Q: The target is Fe-S-cluster-containing hydrogenase component 2, from Bacillota.

Target sequence: MATKMVGIKEKCVGCRICELACSINLEGVFNPKLSKIQIERGKGALDLPHVCYQCEKAACSQVCPVDAIEMEEDTGIWRLDKEACIGCGTCIDACPYGAIFMEPNNRYAIKCEICEDLHCKESCPNGALELQK

Starting nanobody binder: QVKLQQSGGGLVQPGGSLRLSCAASESTSGILHMGWYRQAPGNQRELVATIKHKGRIYYADSVKGRFTISRDNAKNTVYLQMNNLEPGDTAVYYCNLYLRDYEGNYLKYWGQGTQVTVSS

Structure prediction before any mutation:
């Protein structure tokens, strides 16, 4: 069973620190649009963390016209090959969790692939991100 | 330049069926996939179904088992057979086509849209 990052909307306070932690540590810049987790501003007091669920059915892989999204055999993690990606956005449209994003220049899609240091989880002040098996 | 011409929409009662067509105007070599999206008033456009060049098919959960996508390569046409229609299926339906041309450029084309209305 693949490891996954799970967002707990009841605990999310919308601070977006996870977006900054993800982008600076994985992309080298403080840019929420390059973060592989993104917070949707909810109505009222609830904000919704969007992070890849690592689902078994992988609609994103099924719809990719160039097969840029494949399961890494040794980890069970669905990886997006940004060099193969053509920026079509179909995987974004197919994801039932809204957890795939387009980088700002529309060159390729991005999603969480469970980084080694769990920057988003470790930075969250309210425990809204948990690693599950 | 490819143009996508849609047909087949209309008004239908709940439980009814419609078949949408989307025909490409010219050569379609290099097709990567074709698909159908829909957009109801006040909602974001949503993906309904795709069919890849080699035939792999995807359906959104909301239409699985009721809708069938198919393709006629000789006519450069994609179809959406919609059975057991519900009022929630009311939307403008758009076909799209994604291809790679002989120079390696990736091109996306959209049809003009066709209205499907399921009476409540």
């Amino acid at each position: 069973m693949a490891t996954k990052m799970v967002g707990i909307k009841e605990k999310c306070v919308g601070c977006r620190i996870c977006e900054l932690a993800c982008s600076i540590n994985l992309e080298g810049v403080f840019n929420p649009k390059l973060s592989k987790i993104q917070i949707e501003r909810g109505k009222g007091a609830l904000d919704l963390p969007h992070v890849c669920y690592q689902c078994e059915k992988a609609a994103c892989s099924q719809v990719c016209p160039v097969d840029a999204i494949e399961m890494e055999e040794d980890t069970g993690i669905w990886r997006l090959d940004k060099e193969a990606c053509i920026g079509c956005g179909t995987c974004i449209d197919a994801c039932p969790y809204g957890a795939i994003f387009m980088e700002p220049n529309n060159r390729y899609a991005i999603k969480c692939e469970i980084c080694e240091d769990l920057h988003c989880k470790e930075s969250c002040p309210n425990g809204a991100l948990e690693l599950q098996k | 330049q490819v143009k996508l011409q849609q047909s087949g929409g209309g008004l239908v009662q709940p439980g009814g069926s419609l078949r949408l067509s989307c025909a490409a105007s010219e050569s379609t070599s290099g097709i990567l996939h074709m698909g159908w999206y829909r957009q109801a008033p006040g909602n974001q456009r949503e993906l309904v179904a795709t069919i890849k060049h080699k035939g792999r098919i995807y359906y959104a959960d909301s239409v699985k088992g009721r809708f069938t996508i198919s393709r006629d390569n000789a006519k450069n046409t994609v179809y959406l057979q919609m059975n057991n229609l519900e009022p929630g299926d009311t939307a403008v339906y758009y076909c799209n086509l994604y291809l790679r041309d002989y120079e390696g450029n990736y091109l996306k084309y959209w049809g003009q849209g066709t209205q499907v209305t399921v009476s409540s």

A: Every structure and outcome here is a computed prediction rather than a measurement.

Q: Round 1 edits the binder: Y to Q at position 58, R to N at 100 and K to I at 108. Does binding improve or worsen?

A: Predicted binding worsens greatly against the start, our reference. Originally, Y58 lies against target A59, Q62, V63 and A94, K108 hydrogen-bonds to target C88's backbone, and R100 has no steady partner. The variant cannot be placed reliably, so its contacts are unknown.

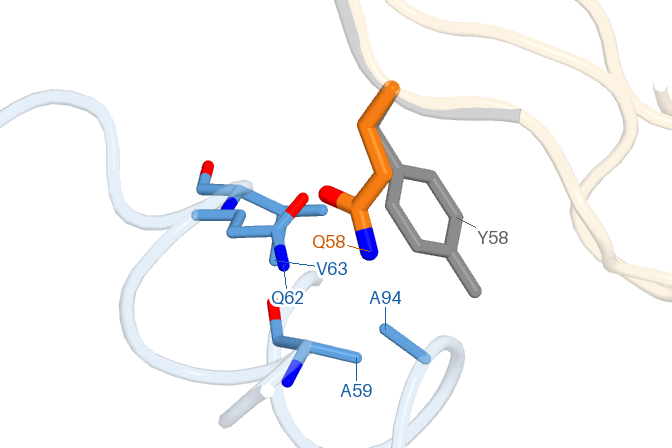
Y to Q at position 58, overlaid on the reference pose, with the old side chain gray, the new orange and target A59, Q62, V63 and A94 blue. Each close-up shows one of several predicted models, with close polar atoms joined by dashes; the description keeps to bonds found in a majority of the models.

Q: Would you expect K to W at position 52 and Y to H at 106 to help?

A: No, they should hinder engagement. K52 forms a salt bridge with target D67 and hydrogen-bonds to the target backbone at Q62 and C64, while Y106 touches target I86. Tryptophan cannot form that bridge, but no dependable pose shows the cause.

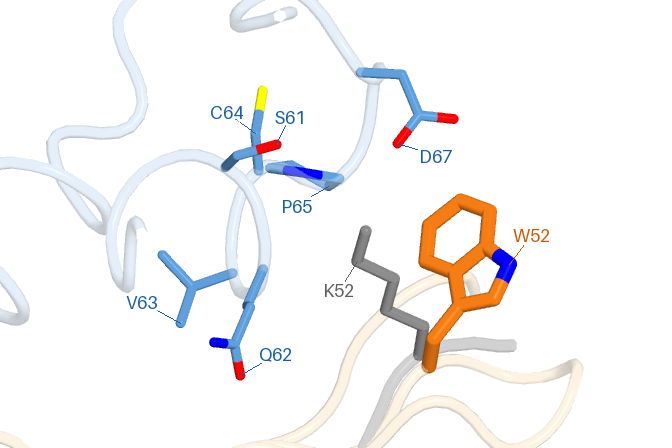
K to W at position 52, overlaid near target Q62, C64 and D67.

Q: With T to I at position 28, K to N at 52 and H to N at 53, is binding kept, gained or lost?

A: Much is likely lost, and the placement is uncertain. Of these, only K52 steadily contacts the target, making its replacement the natural suspect.

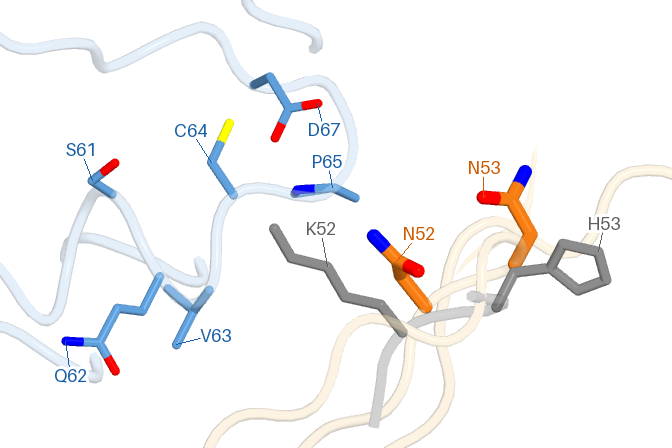
K to N at position 52 and H to N at 53, near target C64 and D67.

Q: True or false: L to A at position 32 with Y to F at 106 strengthens binding.

A: False; predicted binding weakens. A32 loses leucine's faint contact with target P65 and I86, although F106 keeps target I86 and adds V66. These contacts do not clearly explain the decline.

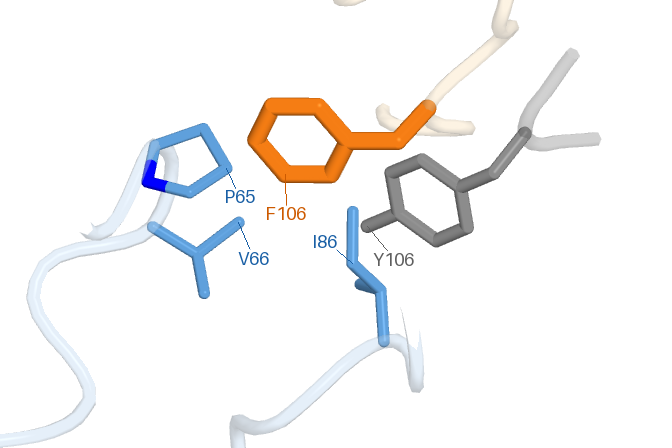
Y to F at position 106, near target V66 and I86.

Q: Do L to R at position 32, Y to F at 58 and Y to W at 106 improve or worsen binding?

A: They worsen it sharply in the prediction, leaving no trustworthy pose. Arginine's charge may be unwelcome beside nonpolar target P65 and I86, though either aromatic edit could contribute.

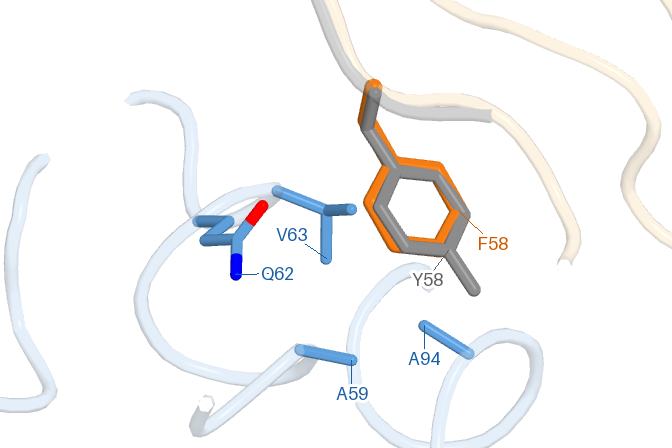
Y to F at position 58, overlaid near target V63 and A94.

Q: Should Y to I at position 58 and Y to T at 98 help?

A: No, they should hinder engagement severely. Both remove rings that cover target surface, Y98's lying against target I86 and C88. Smaller side chains may cover too little, but their placement is unresolved.

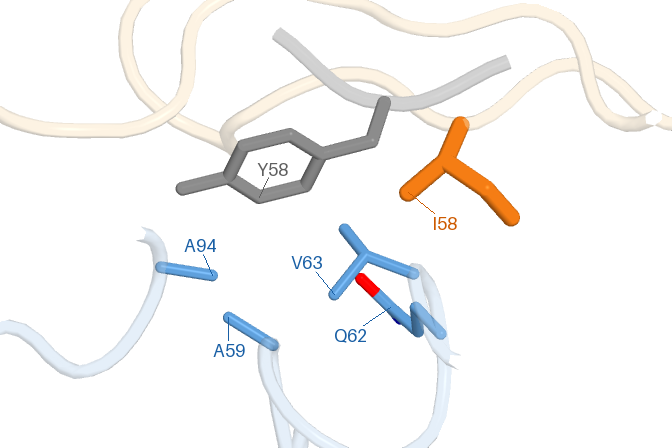
Y to I at position 58, near target A59 and V63.

Q: Does Y to W at position 58 with K to A at 108 keep, gain or lose binding?

A: It likely gains, and becomes the reference. W58 meets the same target residues as tyrosine, perhaps covering that mostly nonpolar helical patch more fully. A108 gives up lysine's hydrogen bond, while binder H33 gains one to target V63's backbone and binder T50 settles against V63. Neither edit alone can be credited.

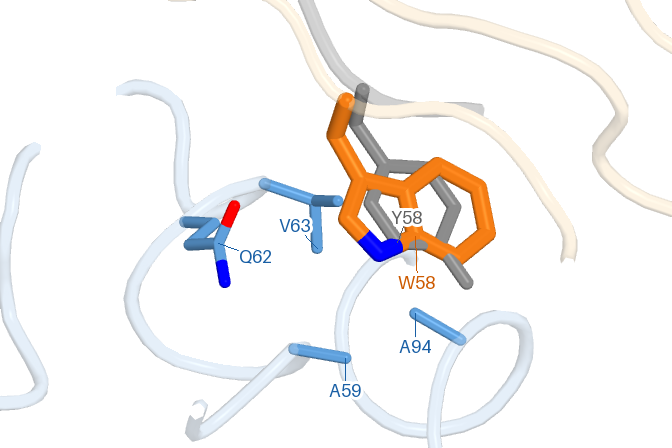
Y to W at position 58, near target A59, Q62, V63 and A94.

Q: True or false: L to Q at position 32, I to Y at 57 and Y to K at 98 strengthen binding.

A: False; modelled binding is far weaker, with no convincing pose. In the reference, L32 and Y98 both touch target P65, and I57 grazes target Q62. An amide and a charge may suit the proline's nonpolar ring poorly.

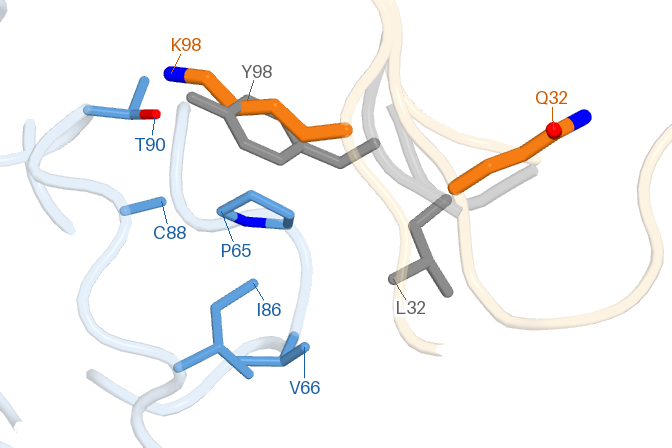
Y to K at position 98 and L to Q at 32, overlaid near target P65 and C88.

Q: Do H to Q at position 33 and Y to V at 98 improve or worsen binding?

A: Neither; the prediction looks neutral, so the reference stays. Like histidine, Q33 hydrogen-bonds to target V63's backbone and touches P65. V98 keeps target P65 but loses C88. Elsewhere, binder D61 gains a salt bridge with target K57, and binder K52 leaves target V63.

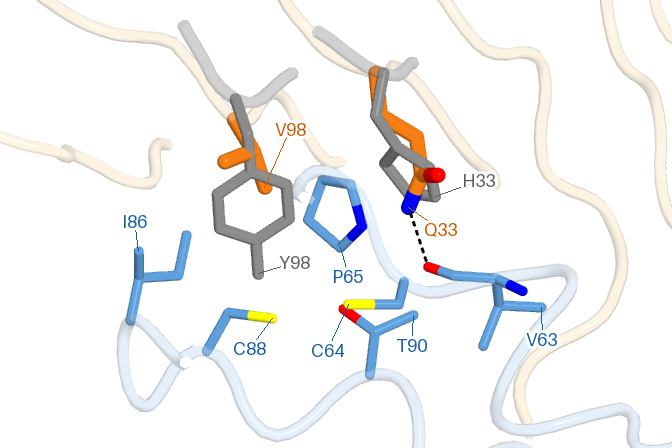
H to Q at position 33 and Y to V at 98, near target V63, P65 and C88.

Q: Would you expect R to Y at position 56 and W to F at 58 to help?

A: No, they should hinder engagement. Both positions lose target Q62, and binder H33 and T50 lose their links to target V63. Phenylalanine may be too small to span the patch.

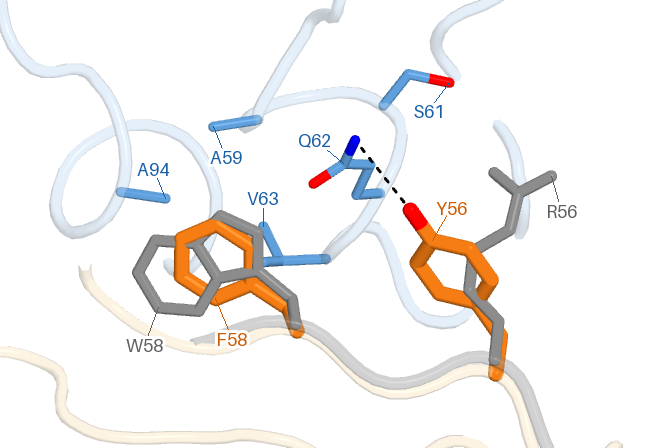
W to F at position 58 and R to Y at 56, near target Q62 and V63.

Q: With R to S at position 56 and W to N at 58, is binding kept, gained or lost?

A: A large loss is likely. No reliable pose emerges, but short polar side chains plausibly cannot replace R56 against target Q62 or W58 across the helical patch.

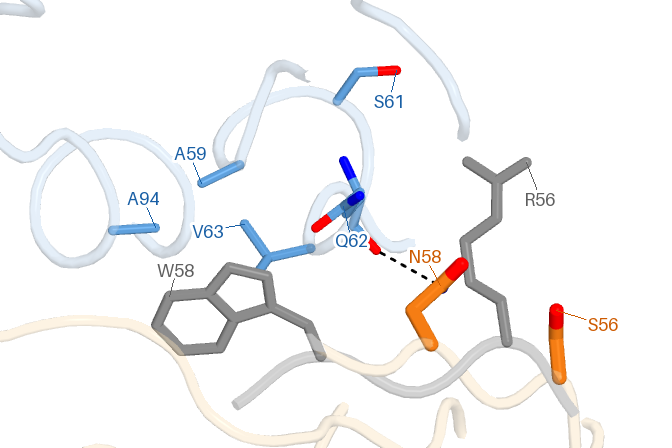
W to N at position 58 and R to S at 56, near target Q62 and A94.

Q: True or false: T to L at position 50 with W to N at 58 strengthens binding.

A: False; predicted binding falls steeply, and the placement is again unsettled. Leucine might crowd target V63, which T50 touches, but losing tryptophan is the thread shared with the previous round.

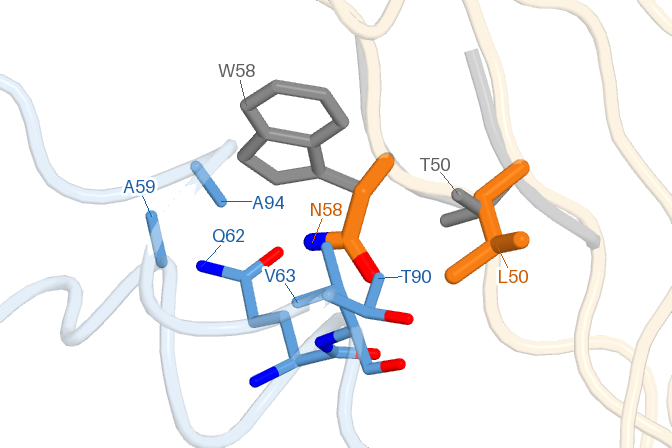
W to N at position 58 and T to L at 50, overlaid near target V63 and A94.

Q: Do L to V at position 32 and H to Q at 33 improve or worsen binding?

A: They improve predicted binding, giving a new reference. V32 touches target P65 more lightly than leucine, and Q33 preserves histidine's contacts. Binder Y98 gains target I86 and a hydrogen bond to T90, while target V63 exchanges binder K52 for L47. The smaller valine may let its neighbours settle better.

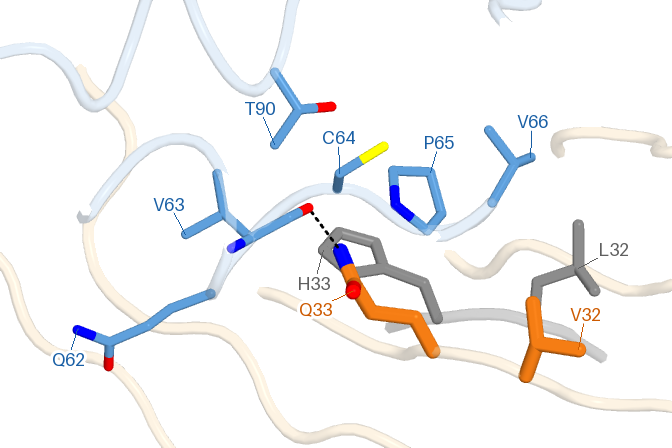
H to Q at position 33 and L to V at 32, near target V63 and P65.

Q: Should Y to V at position 98 and A to K at 108 help?

A: No, they should hinder engagement. V98 retains target P65 but loses I86, C88 and the T90 hydrogen bond. K108 reaches target C88, apparently without making up the difference.

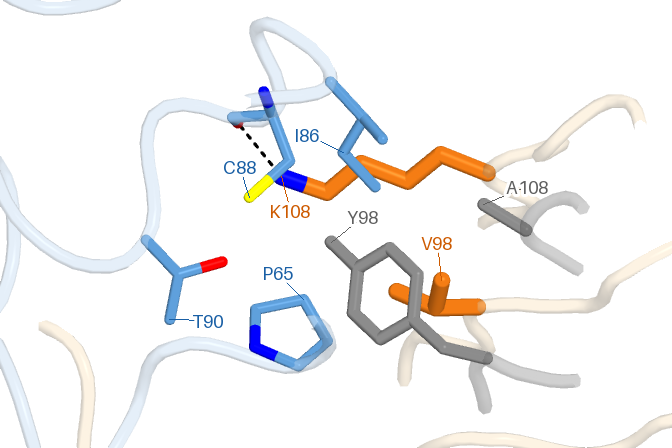
Y to V at position 98 and A to K at 108, near target C88 and T90.

Q: With K to I at position 52, Y to I at 98 and A to K at 108, is binding kept, gained or lost?

A: Likely gained, and this becomes the reference. I52 trades lysine's bonds with target C64 and D67 for nonpolar contact with P65. I98 keeps only target C88, whose backbone K108 now hydrogen-bonds. Binder Q33 leaves target P65 and bonds to T90, perhaps covering for the lost tyrosine, while binder L47 and T50 leave target V63. The edits' contributions cannot be separated.

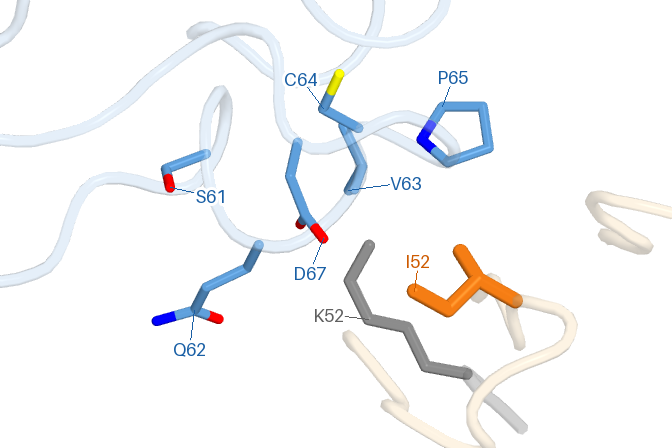
K to I at position 52, near target P65 and D67.

Q: True or false: I to N at position 52, W to Y at 58 and Y to P at 106 strengthen binding.

A: False; computed binding weakens. N52 only brushes target C64 and P65, and Y58 lacks tryptophan's contact with target A94. That thinner packing may outweigh P106 adding target C88 alongside I86.

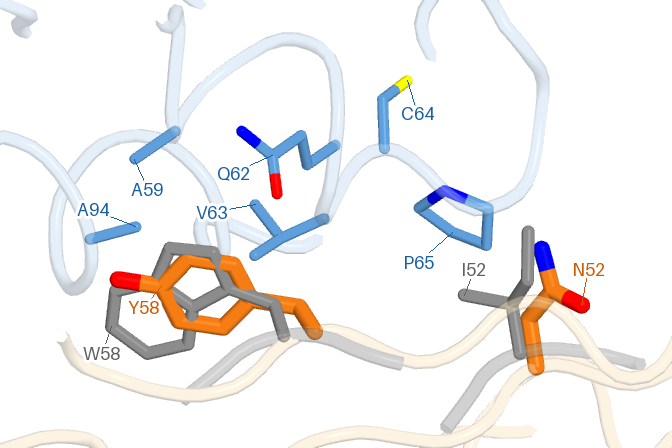
W to Y at position 58 and I to N at 52, near target P65 and A94.

Q: Do K to R at position 54 and R to Y at 56 improve or worsen binding?

A: They worsen predicted binding greatly. R54 preserves lysine's salt bridge to target D67. Y56 hydrogen-bonds to target Q62, but loses arginine's bridge to D67 and its bonds to the Q62 and C64 backbones, suggesting position 56 bears the cost.

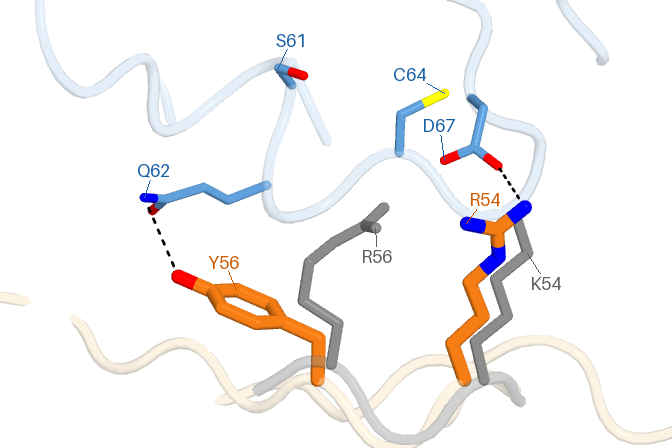
R to Y at position 56 and K to R at 54, near target Q62, C64 and D67.

Q: Which design is best overall?

A: The round 15 design, with a confidently modelled interface and far better predicted binding than the start. It carries V32, Q33, I52, W58 and I98, with K108 restored.

Final sequence: QVKLQQSGGGLVQPGGSLRLSCAASESTSGIVQMGWYRQAPGNQRELVATIIHKGRIWYADSVKGRFTISRDNAKNTVYLQMNNLEPGDTAVYYCNLILRDYEGNYLKYWGQGTQVTVSS

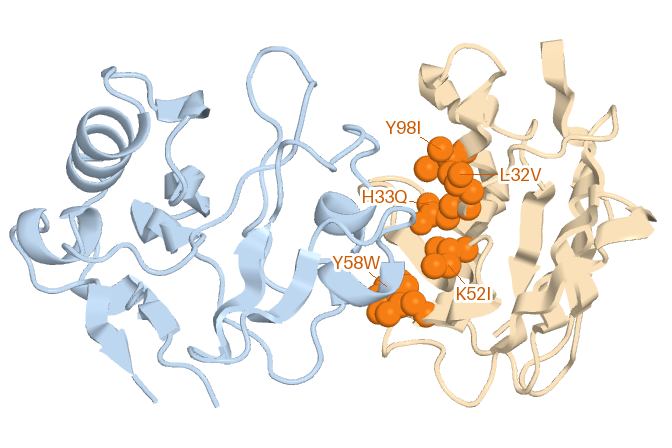
The final complex, with the target pale blue, the binder pale orange and side chains that differ from the start as orange spheres.

Q: What does this target want from a binder?

A: The predictions favor a broad aromatic, W58, over target A59, Q62, V63 and A94. Along the target's loops they favor hydrophobic cover: binder V32 and I52 on target P65, binder I98 on target C88, and binder Y106 on target I86.

They also favor polar anchors. Positive binder K54 and R56 pair with target D67, while binder Q33, R56 and K108 hydrogen-bond to the target's backbone. Framework Y37 and L47 meet target D93.

The predictions argue against small side chains at binder position 58, replacing R56, and positive charge at 32 or 98, though each warning rests on combined edits.